# Reading a minibinder's interface, side chain by side chain

Our starting design was a 69-residue minibinder, modelled with two helices lying against a helical face of its target, a cytosolic protein from a Candidatus Bathyarchaeota archaeon.

The target: MFEEFSKEKLFDLLKAYARILQILDGFWFLTVEDKFGVDVATEIDRIAWENMASREAKILRETLGLKGENIETLTKTLENSPFMRIVKFEFEKKGENEAVLRIVECKPQMARVRSGRPVFPCKPVGLGYFKRFAETINPKIRVECLGCPPDPHPKEYWCAWRFRLEE

The starting binder: MEFIKTAKQARKAVAGFRFMVSVTEDQYRNGLIDEEDYEQARSAFEEALSEAKAALRELAKEEGVSAEN

Structure prediction before any mutation:
């Protein structure tokens, strides 16, 4: 079973699991949206992802054996979240206490647009998710949105987020 | 909540958040989340539900309709 798979096959399987999770999340959102409307679905989604962020950070930090509370610990933990497996992203390190995350390709948002659904207003959900994730690593890490739908964005990325450890 | 402008929108919000409180309770009952995660999630959805109910009471009164429908 898993013990017989190559490392490459296991990496592919992990990517497949993250993709399957994203698909299920999308079906949940669409079902809630169809039942209660997009505004209610969006607020439910925001709350759910905010709660998920703290749980994800705890699980991933423990799984990876990371004990630090600095920006490097945050970025190593966050880049292993299931969401980060289904997007193309880049981290720009700006010294020891700051990093910028850019989401270069956002497959969940692209899939929604392709299905004829309105653009998902990611900014409130992203703020809640990234803030809660970062704060779970260290309460002194601040998160700033540098741009996120529905904000205009350049062709190079969908959204960008600054993480800064204060003090 | 900024999107709640009518009693009808408030009713949908109440229904949606009540549903999510129930989902959260089921997750805990089925052992999918621990007590800490349960209390955090339940509190968040219950706060949203309370806000939606308050909005519904005000908007239904302003519109001359029942809060139930």
């Amino acid at each position: 079973m898993f013990e017989e798979f190559s490392k490459e096959k296991l990496f592919d399987l992990l990517k497949a699991y993250a993709r399957i999770l994203q698909i299920l999340d999308g079906f949940w959102f669409l079902t809630v949206e169809d039942k209660f409307g997009v505004d209610v679905a969006t607020e439910i989604d925001r709350i759910a992802w905010e709660n998920m962020a703290s749980r994800e950070a705890k699980i991933l930090r423990e799984t990876l054996g990371l004990k630090g509370e600095n920006i490097e610990t945050l970025t190593k933990t966050l880049e292993n979240s299931p969401f980060m497996r289904i997007v193309k992203f880049e981290f720009e390190k700006k010294g020891e206490n700051e990093a910028v995350l850019r989401i270069v390709e956002c497959k969940p948002q692209m899939a929604r647009v392709r299905s004829g659904r309105p653009v998902f207003p990611c900014k409130p959900v992203g703020l809640g998710y990234f803030k809660r994730f970062a704060e779970t690593i260290n309460p002194k890490i601040r998160v700033e949105c540098l741009g996120c739908p529905p904000d205009p964005h350049p062709k190079e990325y969908w959204c960008a987020w600054r993480f800064r450890l204060e003090e | 909540m900024e999107f709640i402008k009518t009693a009808k929108q408030a009713r949908k919000a109440v229904a949606g958040f009540r549903f999510m409180v129930s989902v959260t309770e089921d997750q805990y009952r089925n052992g999918l989340i621990d007590e800490e995660d349960y209390e955090q999630a339940r509190s968040a959805f219950e706060e949203a539900l309370s806000e939606a109910k308050a909005a519904l009471r005000e908007l239904a009164k302003e519109e001359g309709v029942s809060a139930e429908n």

Near the binder's N terminus, Met1 and Phe3 covered the target's Asp39, Val40 and Glu43. Its first helix set Ala15, Phe17, Phe19 and Met20 against a largely hydrophobic surface around target Trp28, Phe36 and Ile44, while its second laid Phe45 on Ile44 and Ile47. Further along, binder Asp34, Glu36 and Asp37 met the positive charges of target Arg55 and Lys58.

A script chose the replacements, and each candidate was built from the running best and compared with it. Every structure and every effect on binding here was a computational call, not a measurement.

## Phe45→Leu

Phe45→Leu in the binder was expected to leave affinity about intact. The ring had rested on target Ile44 and Ile47, whereas leucine kept only Ile47. A smaller hydrophobic side chain apparently sufficed but offered no advantage, so we kept phenylalanine.

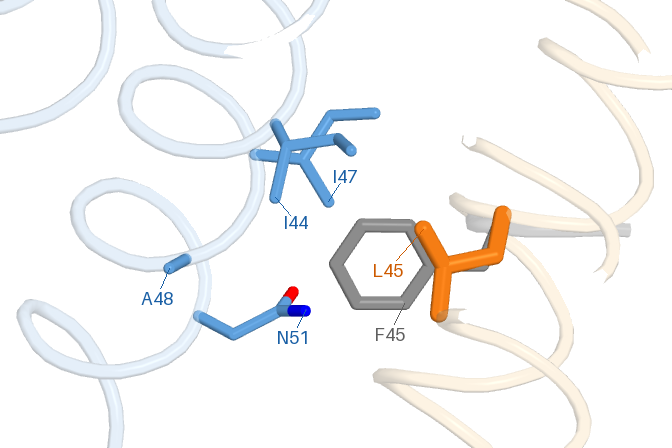
Phe45→Leu beside target Ile44, Ile47, Ala48 and Asn51, with the old side chain gray, the new one orange and target residues blue. Here and below, any dashes link polar atoms that lie close in one sampled model; the description keeps to bonds found in a majority of the models.

## Phe17→Arg

The binder was altered by Phe17→Arg, and its predicted grip loosened greatly. From the first helix, phenylalanine had pressed against target Glu43 and Ile44; with arginine, the binder could not be placed reliably. The nearby glutamate might seem to invite a positive charge, but hydrophobic packing probably mattered more.

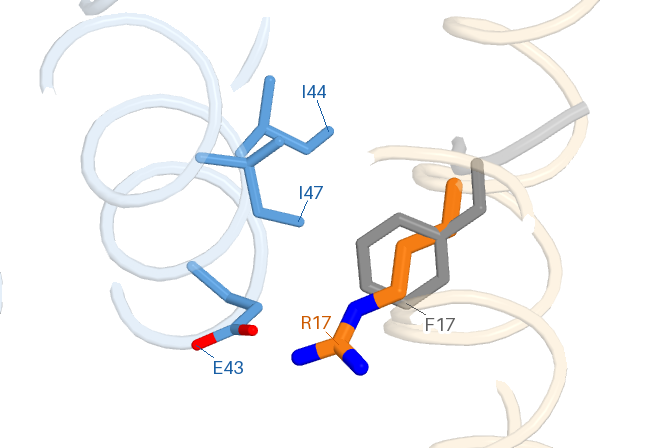
Phe17→Arg with target Glu43, Ile44 and Ile47.

## Phe17→Trp

With Phe17→Trp, the binder's computed hold also weakened sharply. The packing on target Glu43 and Ile44 gave way to an uncertain arrangement, although the side chain was still aromatic. Taken with arginine, this suggested that the site favored phenylalanine's particular size and shape.

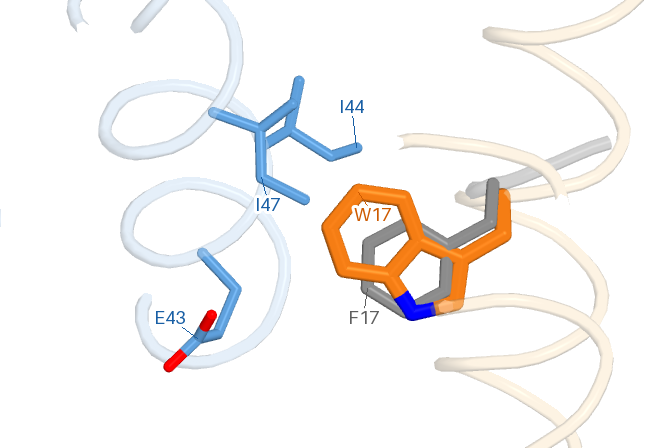
Phe17→Trp with target Glu43, Ile44 and Ile47.

## Ala15→Val and Glu36→Arg

Ala15→Val and Glu36→Arg together were expected to lower affinity severely. Binder Ala15 had sat against target Phe36, and binder Glu36 had formed a salt bridge with target Lys58. No dependable complex emerged afterwards. Valine may have crowded the ring, or arginine may have repelled the lysine; we could not separate the two.

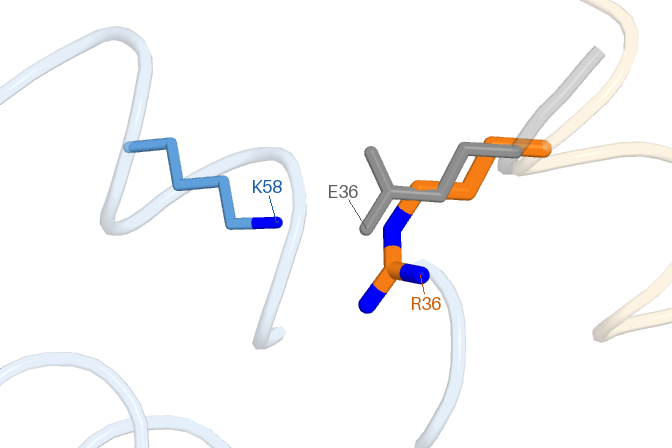
Glu36→Arg with target Lys58.

## Gln40→Phe and Ala44→Leu

The binder's second helix received Gln40→Phe and Ala44→Leu, and its modelled grip became far looser. Glutamine had hydrogen-bonded to target Ser54, while alanine just grazed target Ile47 and Asn51. The new binder found no convincing placement. Added bulk was a plausible cause, though neither replacement could be blamed individually.

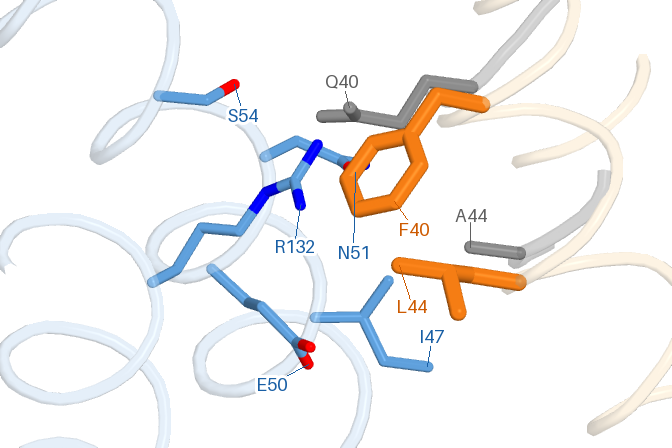
Gln40→Phe and Ala44→Leu among target Ile47, Glu50, Asn51, Ser54 and Arg132.

## Ala44→Ser

With Ala44→Ser, the binder's predicted hold tightened. Serine, like alanine, only brushed target Ile47 and Asn51, so the visible differences lay elsewhere. Binder Gln40 now leaned on target Arg132 and binder Ala41 on Asn51, while Met1 and Phe3 drew away from target Glu43. A small hydroxyl-bearing side chain may have suited this partly polar spot and shifted how the helix sat. This candidate became the running best.

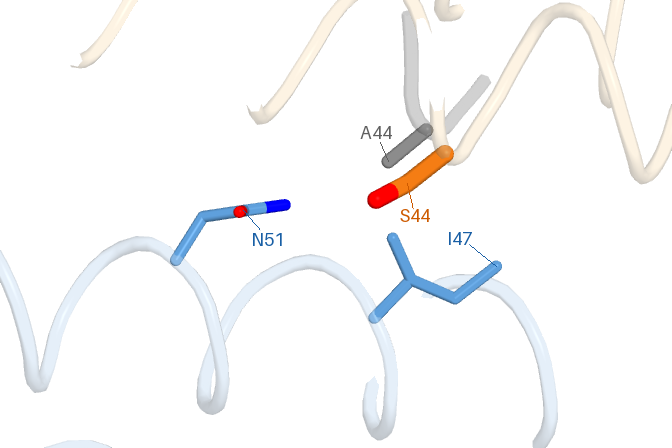
Ala44→Ser with target Ile47 and Asn51.

## Phe3→Ile

Phe3→Ile in the binder's N-terminal loop was expected to reduce affinity greatly. The ring had lain across target Asp39 and Val40, and with isoleucine the binder's position became uncertain. Hydrophobicity alone seemed insufficient, perhaps because a branched side chain could not cover what a flat ring did.

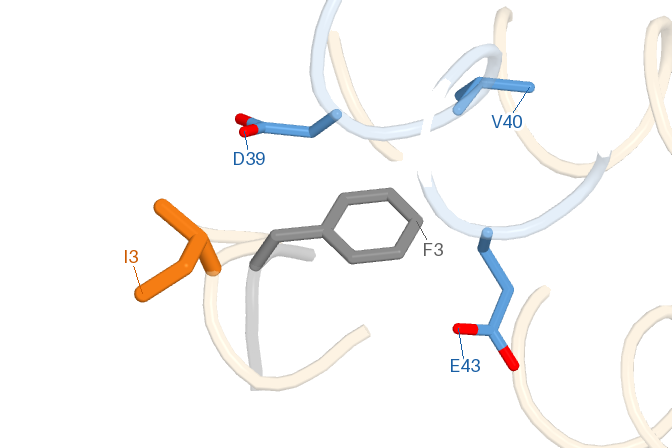
Phe3→Ile with target Asp39, Val40 and Glu43.

## Phe3→His

The binder was changed by Phe3→His, and its computed grip loosened. Histidine stayed against target Asp39 but lost Val40. The smaller, more polar ring was probably a poorer partner for valine's methyl groups.

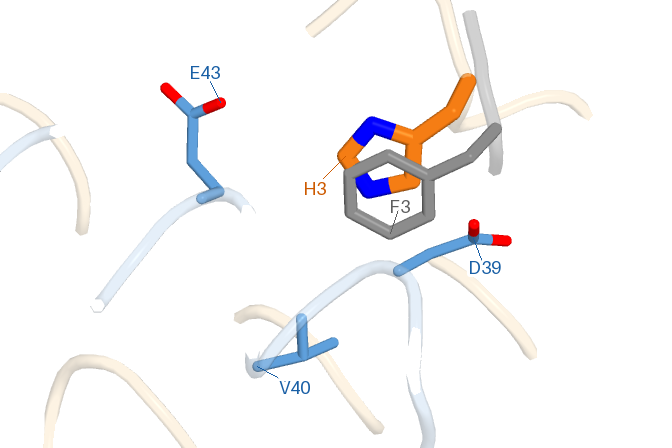
Phe3→His with target Asp39, Val40 and Glu43.

## Gln40→Gly

With Gln40→Gly, the binder's modelled hold weakened. In the running best, glutamine lay against target Arg132 and hydrogen-bonded to it; glycine scarcely reached target Asn51. Elsewhere, binder Phe3 regained target Glu43 and Ser44 hydrogen-bonded to Asn51, but binder Asp37 lost a salt bridge to Lys58 and Ala41 left Asn51. Removing the side chain likely cost useful contact, and glycine also tends to destabilize helices.

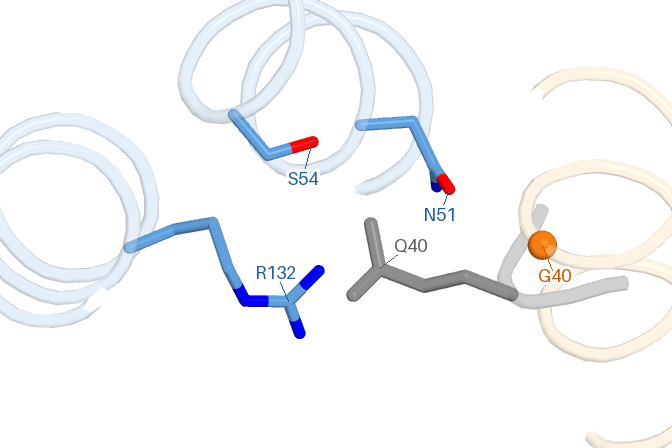
Gln40→Gly with target Asn51, Ser54 and Arg132.

## Phe19→Leu

Phe19→Leu in the binder's first helix was expected to lower affinity. Phenylalanine had met both Trp28 and Phe36 of the target, and leucine retained only Phe36. The exchange tolerated at binder position 45 was costly here, possibly because these aromatic neighbors favored another ring.

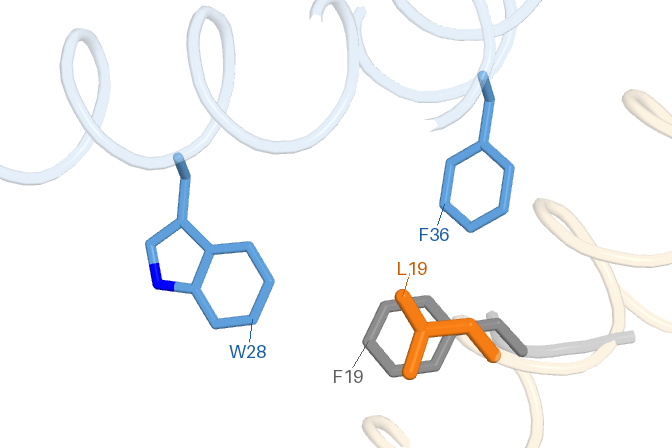
Phe19→Leu with target Trp28 and Phe36.

## Phe3→Tyr

The binder took Phe3→Tyr, and its predicted grip slackened. Like histidine, tyrosine kept target Asp39 and gave up Val40; binder Gln40 also stopped resting against target Arg132. Even an added hydroxyl seemed to disturb the fit, so the replacements at position 3 all pointed toward a plain, nonpolar ring.

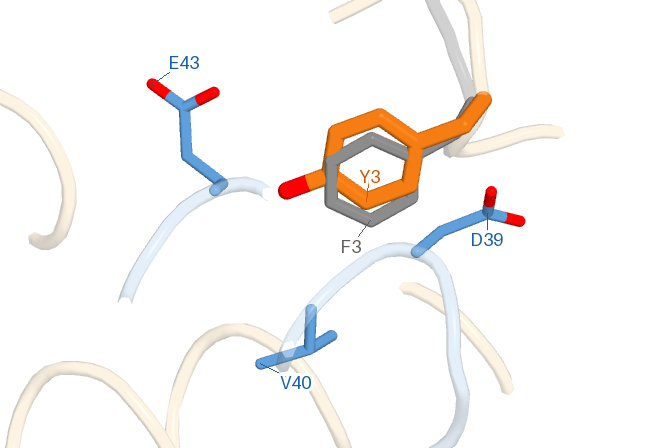
Phe3→Tyr with target Asp39, Val40 and Glu43.

## Asp34→Lys and Gln40→Met

With Asp34→Lys and Gln40→Met, the binder's computed hold tightened. In the loop between the helices, Asp34 had formed a salt bridge with target Arg55, whereas lysine found no lasting partner. Methionine traded glutamine's contact with target Arg132 for packing along Asn51 and Arg55. Binder Met1 and Phe3 returned to target Glu43 and Ser44 hydrogen-bonded to Asn51, while binder Asp37 and Ala41 let go of Lys58 and Asn51, respectively.

A flexible, nonpolar side chain can lie along the carbon atoms of polar residues, which may have helped, but this candidate alone could not assign the credit. Both replacements joined Ser44 in the running best.

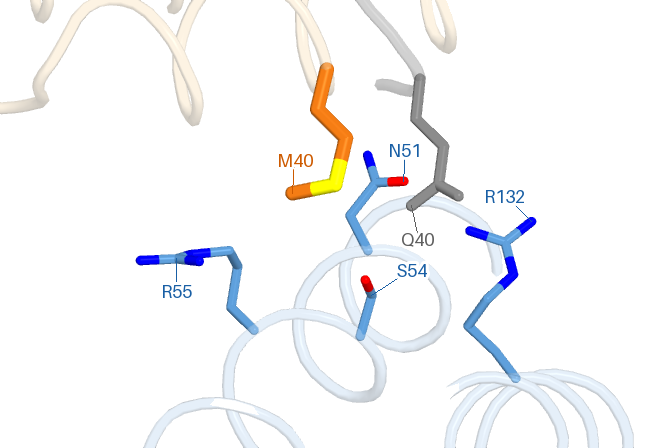
Gln40→Met with target Asn51, Ser54, Arg55 and Arg132.

## Asn30→Met

Asn30→Met in the binder's first helix was expected to cut affinity sharply. Neither side chain made sustained contact with the target. Binder Met40 slipped off target Arg55, although Phe19 picked up target Trp28 and Ala41 gained a backbone hydrogen bond to Asn51. These mixed shifts did not readily explain so large a loss.

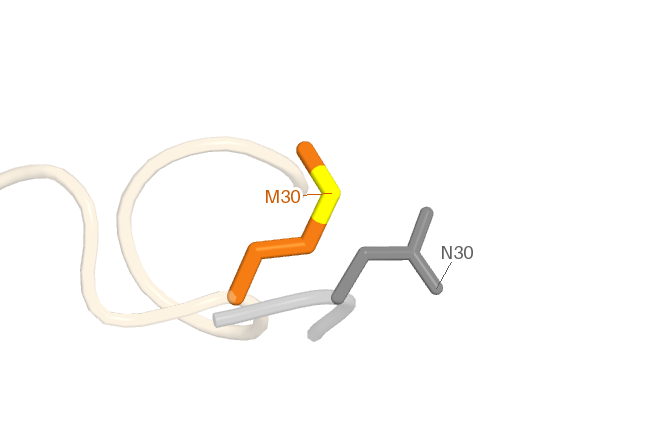
Asn30→Met, with no target residue near enough to draw.

## Lys12→His

The binder was altered by Lys12→His, and its modelled grip loosened. At this first-helix position, both residues merely skimmed target Phe36 and Val40, so the contacts offered no explanation. Histidine's weaker tendency to form helices was one possibility.

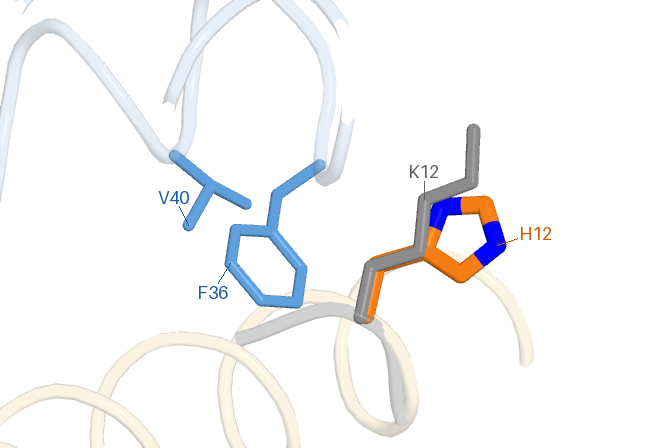
Lys12→His with target Phe36 and Val40.

## Gly16→Pro

With Gly16→Pro, the binder's predicted hold became far weaker. Glycine had faced target Phe36, Val40 and Ile44 with only the lightest contact, and proline left no trustworthy placement. Because proline lacks the amide hydrogen needed for helical hydrogen bonding, it probably distorted the helix carrying binder Phe17, Phe19 and Met20.

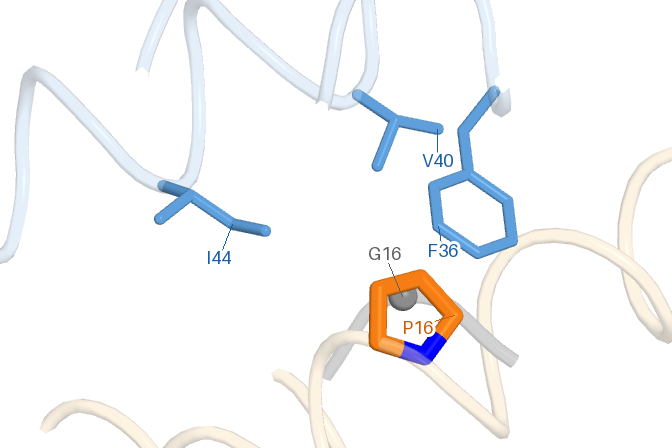
Gly16→Pro with target Phe36, Val40 and Ile44.

## Phe19→Tyr and Ala41→His

Phe19→Tyr and Ala41→His in the binder were expected to leave affinity much as it was. Tyrosine kept target Phe36 and added Lys35. Where alanine had hardly met target Asn51, histidine hydrogen-bonded to it and rested on Ala48. The cost of stripping water from polar groups may have offset the new contacts, or the replacements may have cancelled each other. Neither was carried forward.

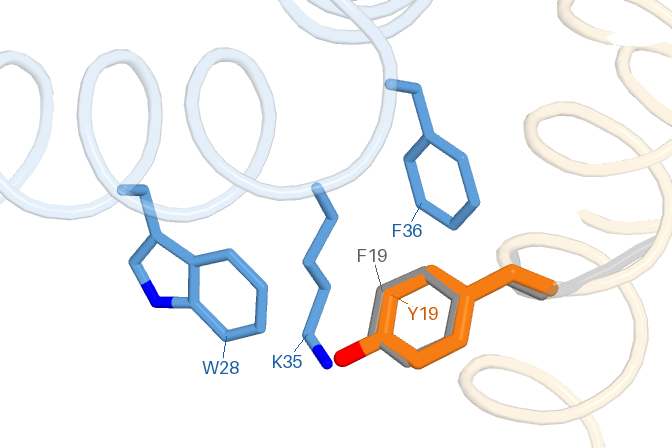
Phe19→Tyr with target Trp28, Lys35 and Phe36.

## Asp26→Asn

The binder received Asp26→Asn, and its computed grip tightened. Neither residue at this first-helix position engaged the target consistently, so contacts did not account for the gain. Removing a negative charge might have eased repulsion within the binder. This candidate became the running best.

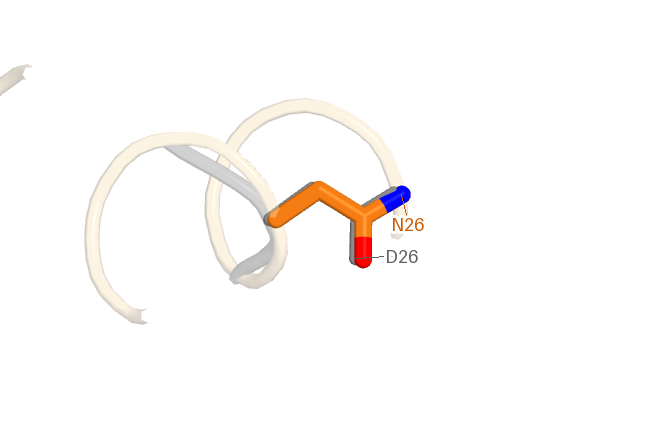
Asp26→Asn, with no target residue near enough to draw.

## Lys34→Asp

With Lys34→Asp, the binder's modelled hold was essentially unchanged. Lysine had no regular partner, and the restored aspartate only grazed target Arg55. This reversal suggested that the charge at position 34 mattered little, and that Met40 had supplied the earlier paired gain. Lysine stayed.

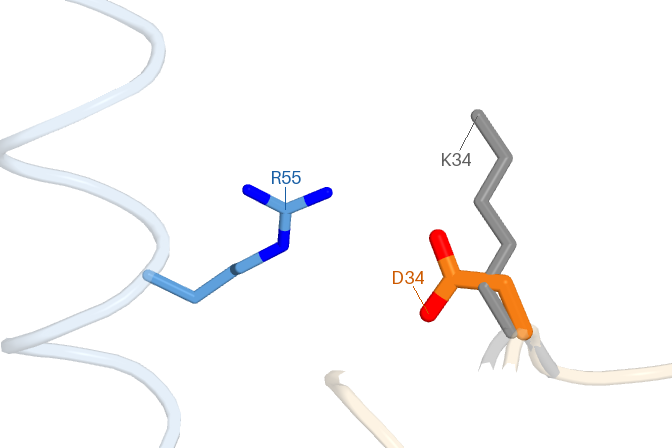
Lys34→Asp with target Arg55.

## Arg42→Lys

Arg42→Lys in the binder's second helix was expected to leave affinity roughly intact. Neither side chain maintained contact with the target, and the positive charge was conserved, which probably explained the indifference. We kept arginine.

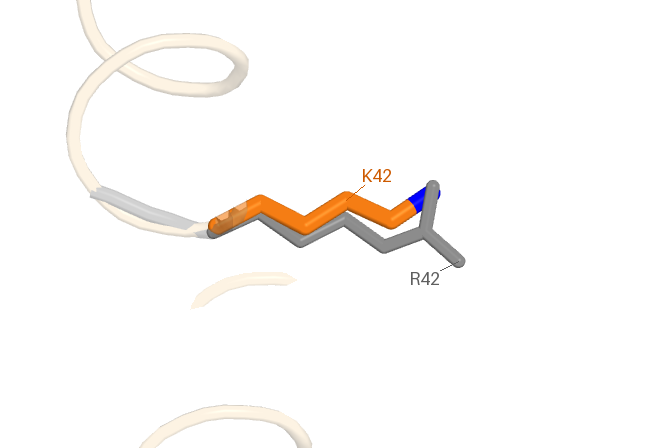
Arg42→Lys, with no target residue near enough to draw.

## Asp26→Asn, Asp34→Lys, Gln40→Met and Ala44→Ser together

The best design overall carried these four replacements. It was predicted to bind far better than the start, and its interface was modelled with confidence.

Its sequence: MEFIKTAKQARKAVAGFRFMVSVTENQYRNGLIKEEDYEMARSSFEEALSEAKAALRELAKEEGVSAEN

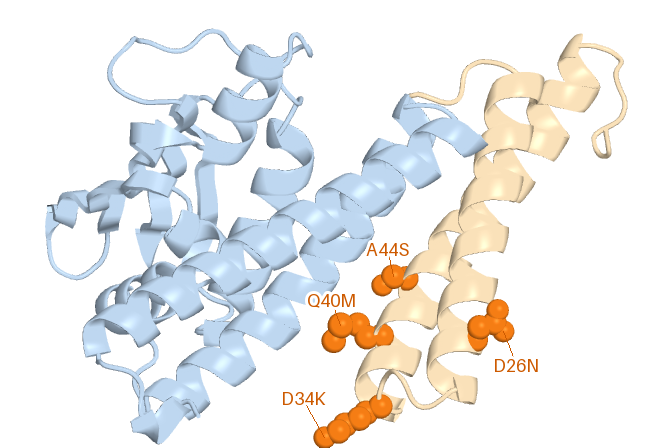
The whole final complex, with the target pale blue, the binder pale orange and side chains that differ from the start as orange spheres.

So what did this target want from a binder? The predictions favored closely fitted hydrophobic side chains: binder Phe3 across target Asp39, Val40 and Glu43, with Met1 alongside; Phe17 and Met20 against target Ile44; Ala15 and Phe19 against target Phe36; and Val23 against target Trp28. Positions 3 and 17 preferred phenylalanine to everything tried. Position 19 appeared to favor an aromatic ring, whereas position 45, over target Ile44 and Ile47, also accepted leucine.

At the polar end, the predictions favored a small hydrogen-bonding serine at binder position 44 facing target Asn51, and a flexible methionine at 40 lying along Asn51 and Arg55. The binder's acidic Glu36 and Asp37 formed salt bridges to that arginine. Away from direct contact, asparagine was preferred to aspartate at 26 and to methionine at 30.

The predictions argued against proline at binder position 16, glycine at 40 and histidine at 12. They also disfavored bulky residues introduced together at 40 and 44, and valine at 15 combined with a charge reversal at 36. Simply adding contacts was no assurance of tighter predicted binding.